Fitting a helical minibinder to a VOC domain protein

A surface that mixes aromatic rings with amides and charges poses a chemical problem: covering it sheds water from greasy and polar groups alike, and the polar ones then need new partners. The target here, a VOC domain-containing protein from Jiangella, presents such a surface across its strands, loops and a helical segment.

Target sequence: MSRKIFVNVCSQDLRRSIDFYAALGFTLVEEFTNEQAACLVLTDSIYVMAVTEGFFGETVTNGISTTGTQVVLALELDSREEVDEVADRALAAGGEKAKDPMDEGFMYGRSVLDPDGHHWELMWMSTDAT

The binder has 67 residues and meets the target with two helices.

Starting design: GLTEEEEEERRRRRRQIALMILLIMSMAWAFYLEAKKEGGEDAEEKMEAAKKIFNAMTALYEELKKQ

The predicted pose of the binder on its target:
Amino acid sequence: MSRKIFVNVCSQDLRRSIDFYAALGFTLVEEFTNEQAACLVLTDSIYVMAVTEGFFGETVTNGISTTGTQVVLALELDSREEVDEVADRALAAGGEKAKDPMDEGFMYGRSVLDPDGHHWELMWMSTDAT
Amino acid sequence: GLTEEEEEERRRRRRQIALMILLIMSMAWAFYLEAKKEGGEDAEEKMEAAKKIFNAMTALYEELKKQ
């Protein structure tokens, strides 16, 4: 039995979140999508649940932060080309560029914000020891 | 009207309920996905139960909103 992670993100518009996360490669689980939440799966272990602002705010002690960044989510991809393909799809699906690309030769990454400002790093790292 | 202390306690209980709803919703769709992957003759029954739980929790949140 493997562990699962559910990343619950605050969403001001579930449809926008669904479109963005589909661009990242998540699949909407329509049976678990309603007016309050959209459930999205990437792998057997990696899940995003986009939750309405009202619902999300009810679950937290200190309210919803609208300034600064406390979490960066990194998604490993299989190649430099895939990093660009996914990043470009994300930008076209309502995302926003967060930072300039990082290219260190052995590592390549692009940074995007989801429609609600949540920070995603899309990255590839070479396994070549040379 | 409620006192300040009573209002704070009400907010704390409300937050606890909302968090419980969210966690149960997460567990329900995880159970659904496991049942779908595992398969077998009881998979559809487990998947339907998970959907019912998820929907019941959503409805409970909708009732919470009305307060």
């Amino acid at each position: 039995m493997s562990r699962k992670i559910f990343v619950n993100v605050c969403s001001q518009d579930l449809r926008r979140s669904i479109d963005f996360y589909a661009a990242l490669g998540f699949t909407l689980v329509e049976e678990f999508t309603n007016e309050q939440a959209a459930c999205l799966v990437l792998t057997d272990s990696i899940y995003v649940m986009a939750v309405t602002e009202g619902f999300f705010g009810e679950t937290v002690t200190n309210g919803i932060s609208t300034t600064g960044t406390q979490v960066v989510l990194a998604l490993e991809l299989d190649s430099r080309e895939e990093v660009d393909e996914v990043a470009d799809r994300a930008l076209a699906a309502g995302g926003e560029k967060a930072k300039d690309p990082m290219d260190e030769g052995f590592m390549y990454g692009r940074s995007v914000l989801d429609p609600d400002g949540h920070h995603w790093e899309l990255m590839w790292m070479s396994t070549d020891a040379t | 009207g409620l006192t300040e202390e009573e209002e704070e306690e009400r907010r704390r209980r409300r937050r606890q309920i909302a968090l419980m709803i969210l966690l149960i919703m997460s567990m329900a769709w995880a159970f659904y996905l496991e049942a779908k992957k595992e398969g077998g003759e009881d998979a559809e029954e487990k998947m339907e139960a998970a959907k019912k739980i998820f929907n019941a929790m959503t409805a409970l949140y909708e009732e919470l909103k009305k307060q």

All structures and effects described here come from computational assessment of the interface, not from experiment. Each variant is made from the running best, initially the starting design, and compared with it. Replacements always refer to the binder.

The variant p.Ser26Leu/p.Glu62Gln scores level with the start. On the first helix, Leu26 extends serine's contact with target Phe6 to Asn8 and Met49. On the second, Gln62 hydrogen-bonds to target Glu35, removing a like-charge pairing but giving up a bond to Gln36. With contacts also lost elsewhere, the changes may cancel, and neither is kept.

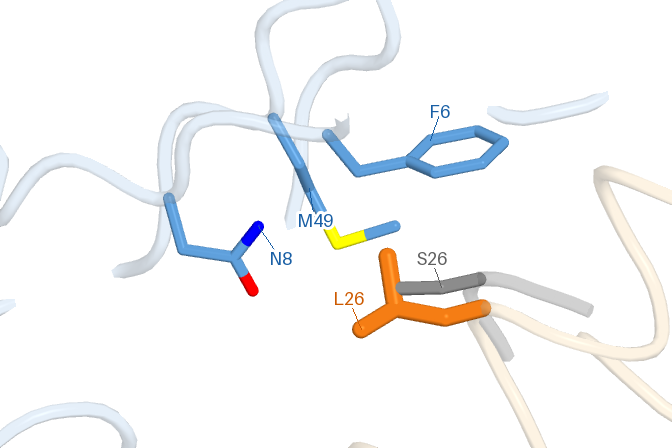
Here p.Ser26Leu lies near target Phe6, Asn8 and Met49, with the old side chain gray, the new orange and target residues blue. Throughout, dashed lines are the polar contacts of just the one model drawn; the text counts only contacts that most of the models share.

Next, p.Trp29Gly/p.Leu33Ile/p.Phe54Tyr is predicted to be neutral and is not adopted. Glycine surrenders tryptophan's broad packing against target residues including Phe6, Cys39, Tyr47 and Met49, while Ile33 shifts from target Tyr47 to Val29. New hydrogen bonds from binder Tyr54 to the target's Asn34 and Phe32 backbone may compensate.

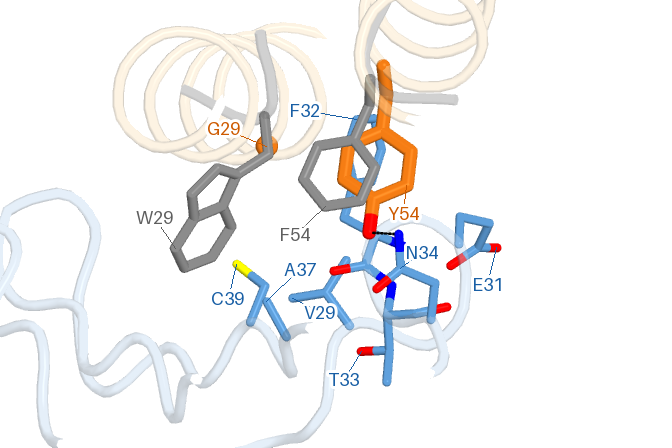
The replacements p.Trp29Gly/p.Phe54Tyr appear with target Phe32, Asn34 and Cys39.

With p.Ile21Val/p.Ala30Lys, predicted binding is about the same, so the start remains. The smaller Val21 still reaches target Phe55, and Lys30 adds target Lys4 to alanine's contact with Phe6. Bringing two positive side chains together may offset that extra packing.

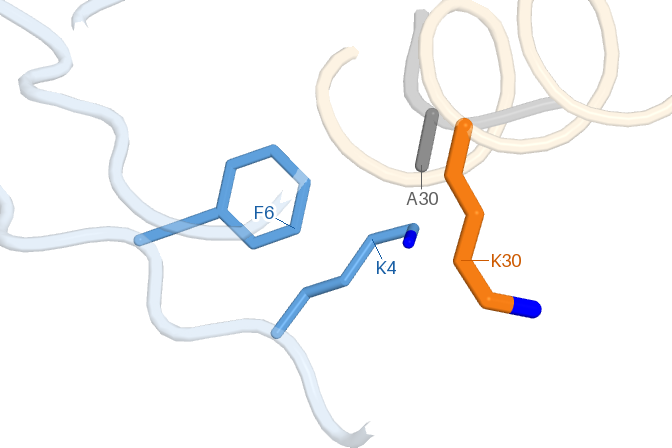
Target Lys4 and Phe6 are shown beside p.Ala30Lys.

The combination p.Leu19Ile/p.Phe54Ile/p.Tyr61Ile is a poorer predicted binder. Originally, Leu19 grazes target Thr59, Phe54 rests on target Phe32 and Cys39, and Tyr61 lies against target Gln36, Phe55 and Glu58 while hydrogen-bonding to the Phe55 backbone. The variant cannot be placed reliably, so the loss of two aromatic rings is only a plausible cause.

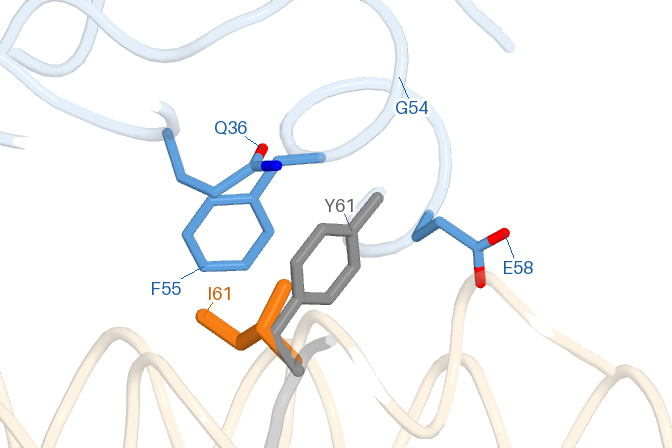
Laid onto the earlier design's pose, p.Tyr61Ile appears with target Gln36, Phe55 and Glu58.

The variant p.Arg15Thr/p.Ala18Ser/p.Phe54Val scores below the running best. It shortens an arginine lying along target Thr59, Val60 and Thr61, adds a hydroxyl where alanine meets target Glu58 and Thr59, and removes the ring beside target Phe32. Packing probably suffers, though the new arrangement is uncertain.

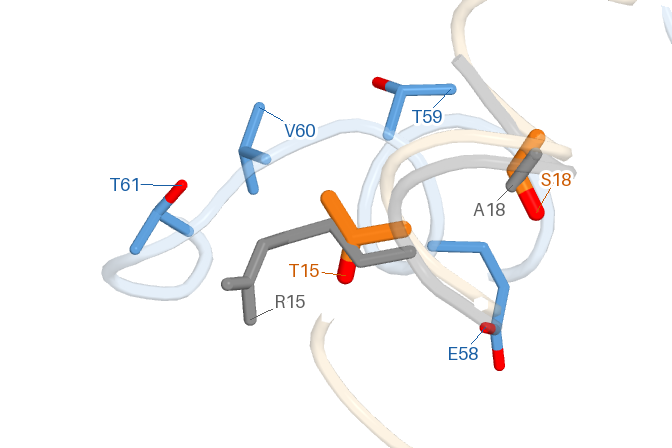
The pair p.Arg15Thr/p.Ala18Ser is drawn with target Glu58, Thr59, Val60 and Thr61.

Introducing p.Leu22Ala/p.Glu34Ser is expected to hurt. Binder Leu22 sits among target Asn8, Met49, Phe55 and Thr59, and binder Glu34 forms a salt bridge with target Lys4. No dependable complex emerges, but alanine would fill less space and serine cannot supply the charge.

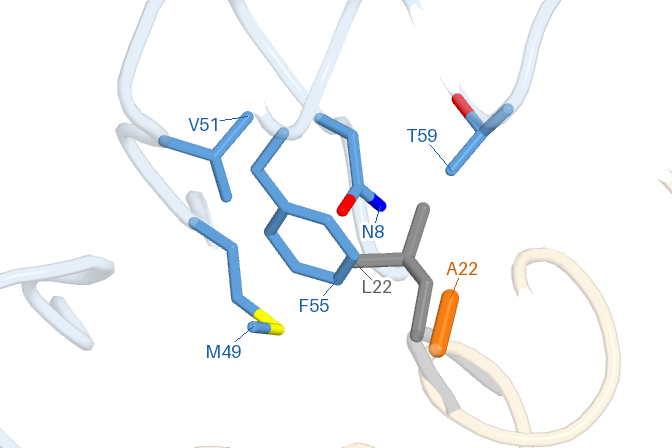
Target Asn8, Met49, Phe55 and Thr59 surround p.Leu22Ala.

The set p.Leu19Ile/p.Tyr32Leu/p.Thr58Ala is predicted to be deleterious. In the start, Tyr32 hydrogen-bonds to target Glu31 and Thr58 to target Asn34, whereas Leu19 contributes little contact. Losing both hydroxyls could leave those polar partners unsatisfied, although there is no trustworthy geometry to check this against.

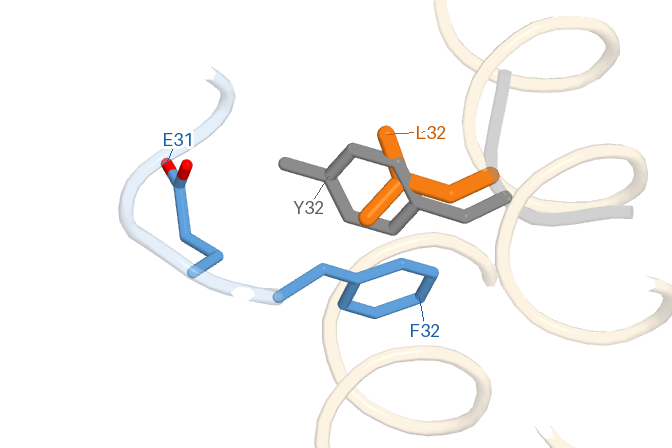
This view shows p.Tyr32Leu with target Glu31 and Phe32.

The variant p.Ser26Asn/p.Lys51Ile is a better predicted binder and becomes the running best. Asn26 keeps the contact with target Phe6, reaches Met49 and hydrogen-bonds to Asn8. Ile51 touches target Glu31 as well as Phe32, lysine's earlier partner. An amide may suit the polar target Asn8 amid its greasy neighbours, offering a bond that leucine could not, but either replacement could account for the gain.

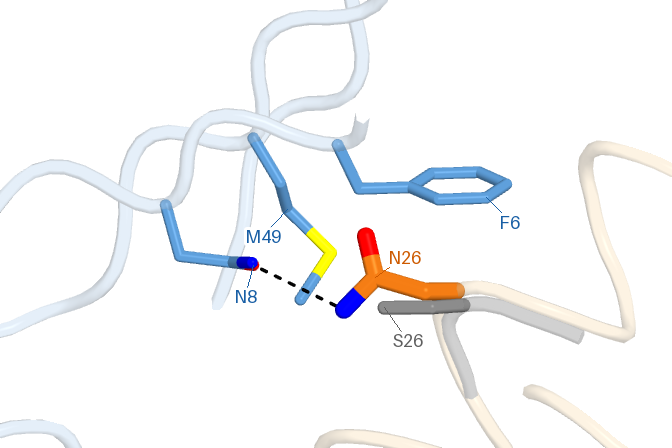
The replacement p.Ser26Asn faces target Phe6, Asn8 and Met49.

On this new background, p.Ala28Tyr/p.Glu34Trp/p.Tyr61Leu scores far below the running best. A large ring replaces an alanine that just brushes target Phe32, the charge paired with target Lys4 disappears, and leucine cannot reproduce tyrosine's bonds to the target backbone at Gly54 and Phe55. Without a reliable placement, crowding and lost polar pairing both remain possible explanations.

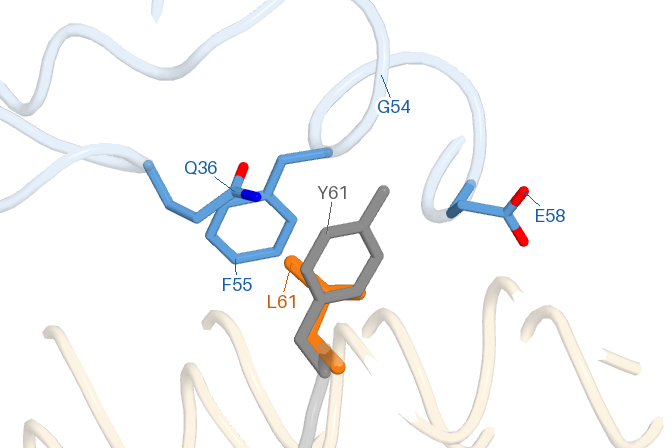
Target Gln36, Gly54, Phe55 and Glu58 accompany p.Tyr61Leu.

Little predicted change follows p.Arg14Lys/p.Leu33Phe, which is set aside. Lys14 touches target Glu58 without arginine's salt bridge, and Phe33 meets the same target residues as leucine: Val29, Val41 and Tyr47. The larger ring finds no new partner in this setting.

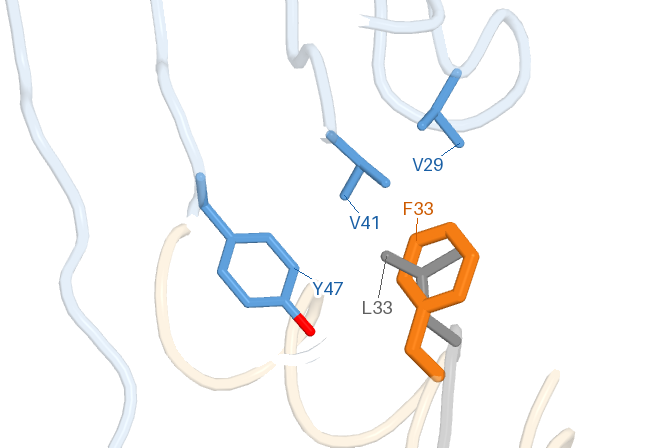
Here p.Leu33Phe appears beside target Val29, Val41 and Tyr47.

The pair p.Arg14Lys/p.Trp29Tyr is predicted to be beneficial, and both replacements are carried forward. This time Lys14 packs against target Glu58 and preserves the salt bridge. Tyr29 retains target Phe32, Cys39 and Tyr47 and gains Phe6, while releasing Val29, Leu40, Val48 and Met49. A smaller ring may fit more comfortably despite its narrower reach, though its effect is not isolated.

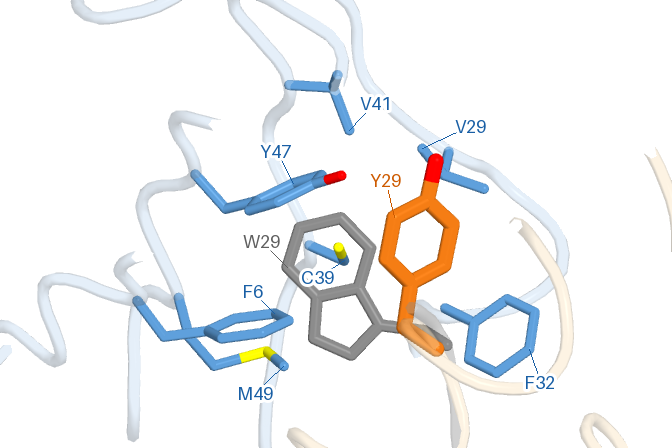
The replacement p.Trp29Tyr sits among target Phe6, Phe32, Cys39 and Tyr47.

Adding p.Leu33Phe/p.Thr58Phe gives a poorer predicted binder. Leu33, now only skimming target Tyr47, gives way to a ring against target Val29 and Val41. Phe58 covers target Asn34 and Gln36 but forfeits threonine's hydrogen bond to Asn34, a cost that the added packing may not repay here.

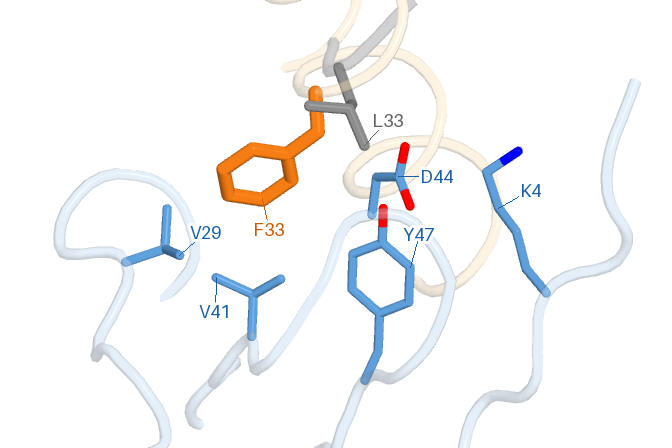
Target Val29, Val41, Asp44 and Tyr47 are drawn around p.Leu33Phe.

The variant p.Leu22Arg/p.Asn26Leu/p.Tyr61Trp is expected to hurt greatly. It puts a charge into leucine's place beside target Phe55, removes the amide bonded to target Asn8, and exchanges the backbone-bonding tyrosine for a bulkier ring. Burying a charge is generally costly, but the modelled complex is too uncertain to assign blame.

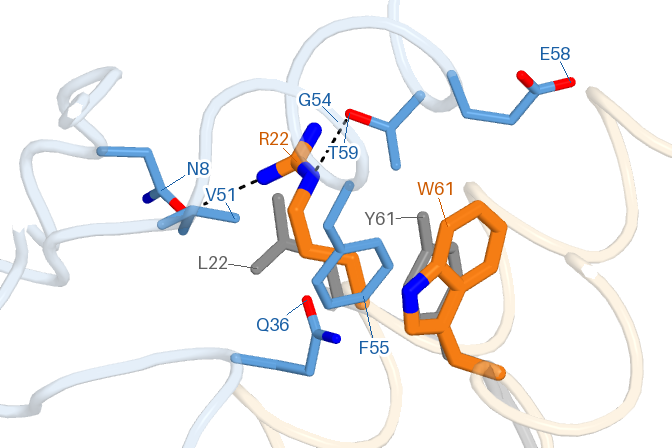
The replacements p.Leu22Arg/p.Tyr61Trp appear with target Asn8, Gln36, Phe55 and Thr59.

With p.Tyr29Ile/p.Thr58Phe, the design scores below the running best. Ile29 keeps target Phe6, Phe32 and Cys39 but trades Tyr47 for Met49, while binder Leu33 picks up target Tyr47. Phe58 again lacks the bond to target Asn34, and binder Tyr61 loses its bond to the target Phe55 backbone. These polar losses may outweigh the new packing.

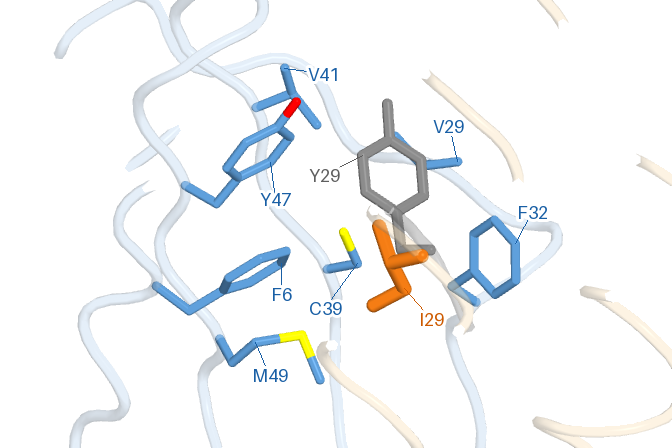
This view places p.Tyr29Ile among target Phe6, Phe32, Tyr47 and Met49.

The pair p.Tyr32Leu/p.Tyr61Phe is predicted to be strongly deleterious. Leu32 still meets target Phe32, and Phe61 keeps tyrosine's packing against target Gln36, Phe55 and Glu58. The hydrogen bonds to the target backbone at Gly54 and Phe55, however, vanish. That points to the hydroxyl of binder Tyr61, although Leu32, present in an earlier poorer variant too, may share responsibility.

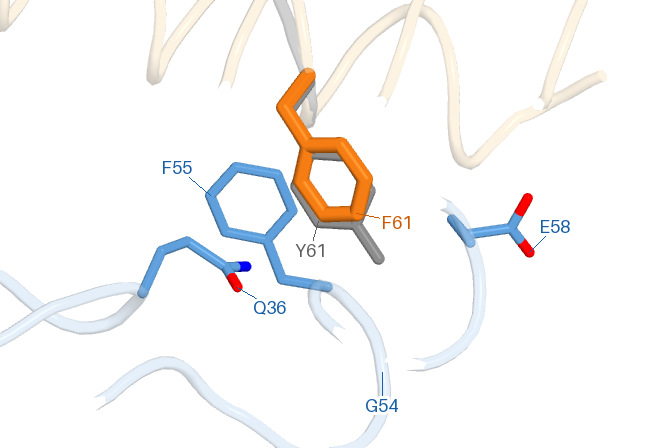
Target Gln36, Gly54, Phe55 and Glu58 frame p.Tyr61Phe.

Combining p.Tyr29Ile/p.Leu33Phe/p.Thr58Phe scores above the running best, and all three are kept. Ile29 holds tyrosine's target partners Phe6, Phe32, Cys39 and Tyr47 and adds Met49. Phe33 spans target Val29, Val41 and Tyr47, where leucine made only glancing contact, and Phe58 again exchanges a hydrogen bond for packing on target Asn34. Alongside Phe58, either Ile29 or Phe33 alone is unfavourable, so their predicted benefit depends on each other. They sit a helical turn apart, and the smaller residue may let the neighbouring ring settle so that both reach target Tyr47.

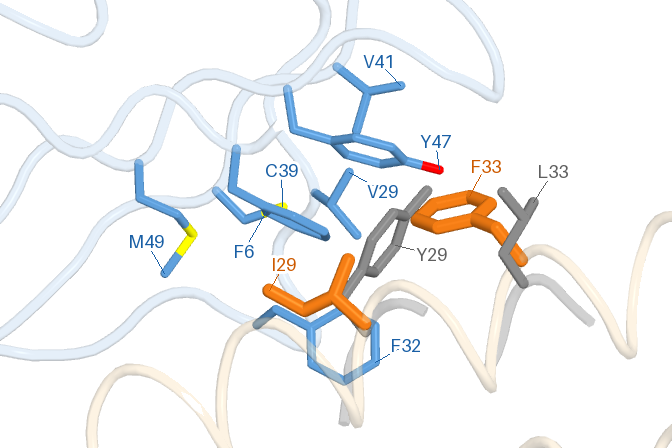
The pair p.Tyr29Ile/p.Leu33Phe is shown with target Phe6, Val29, Val41, Tyr47 and Met49.

The variant p.Glu7Arg/p.Ala49Leu is predicted to be neutral and is not retained. Neither position makes a persistent contact with the target before or after, which probably explains why the charge reversal and added bulk matter so little.

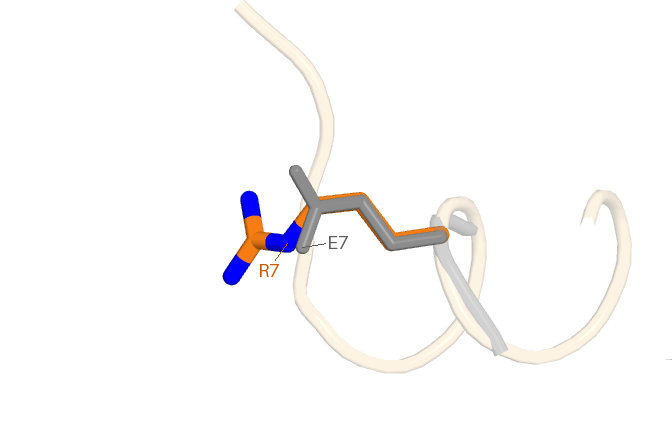
The replacement p.Glu7Arg has no target residue near enough to draw.

The best design overall carries p.Arg14Lys/p.Ser26Asn/p.Trp29Ile/p.Leu33Phe/p.Lys51Ile/p.Thr58Phe. It is a far better predicted binder than the start, and its interface is modelled with confidence.

Final sequence: GLTEEEEEERRRRKRQIALMILLIMNMAIAFYFEAKKEGGEDAEEKMEAAIKIFNAMFALYEELKKQ

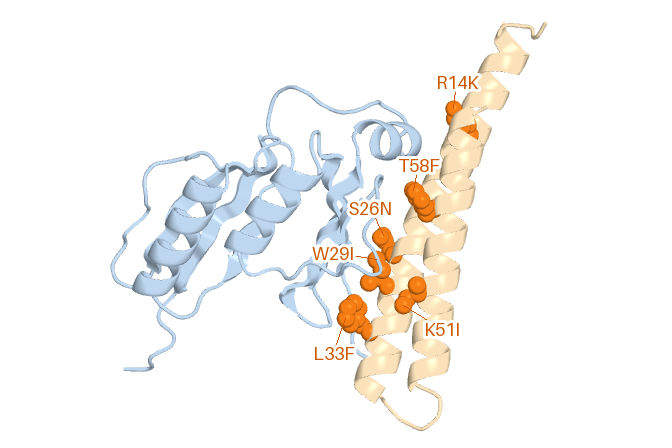
The whole final complex shows the target in pale blue, the binder in pale orange and side chains that differ from the start as orange spheres.

For this target, the predictions favour a largely hydrophobic face on the first helix, with polar groups placed where they have partners. Binder Ile21, Leu22 and Met25 cover target Phe55, and the amide of binder Asn26 pairs with target Asn8. A branched aliphatic residue at binder position 29 and an aromatic one at 33 work together around target Tyr47, where joint fit seems to count for more than size. Towards the edges, binder Lys14, Glu34 and Lys37 complement the charges of target Glu58, Lys4 and Asp44.

On the second helix, the favoured design sets Ile51 and Phe54 against target Phe32, with Tyr61 bonding to the target Phe55 backbone. Binder Phe58 appears in an improved design only alongside both Ile29 and Phe33, and its own contribution is unknown. The predictions argue most consistently against replacing binder Tyr61. They also discourage shrinking or charging binder Leu22, removing the rings at positions 32 and 54, and losing the acid at 34, though each of these cautions rests on variants with more than one replacement.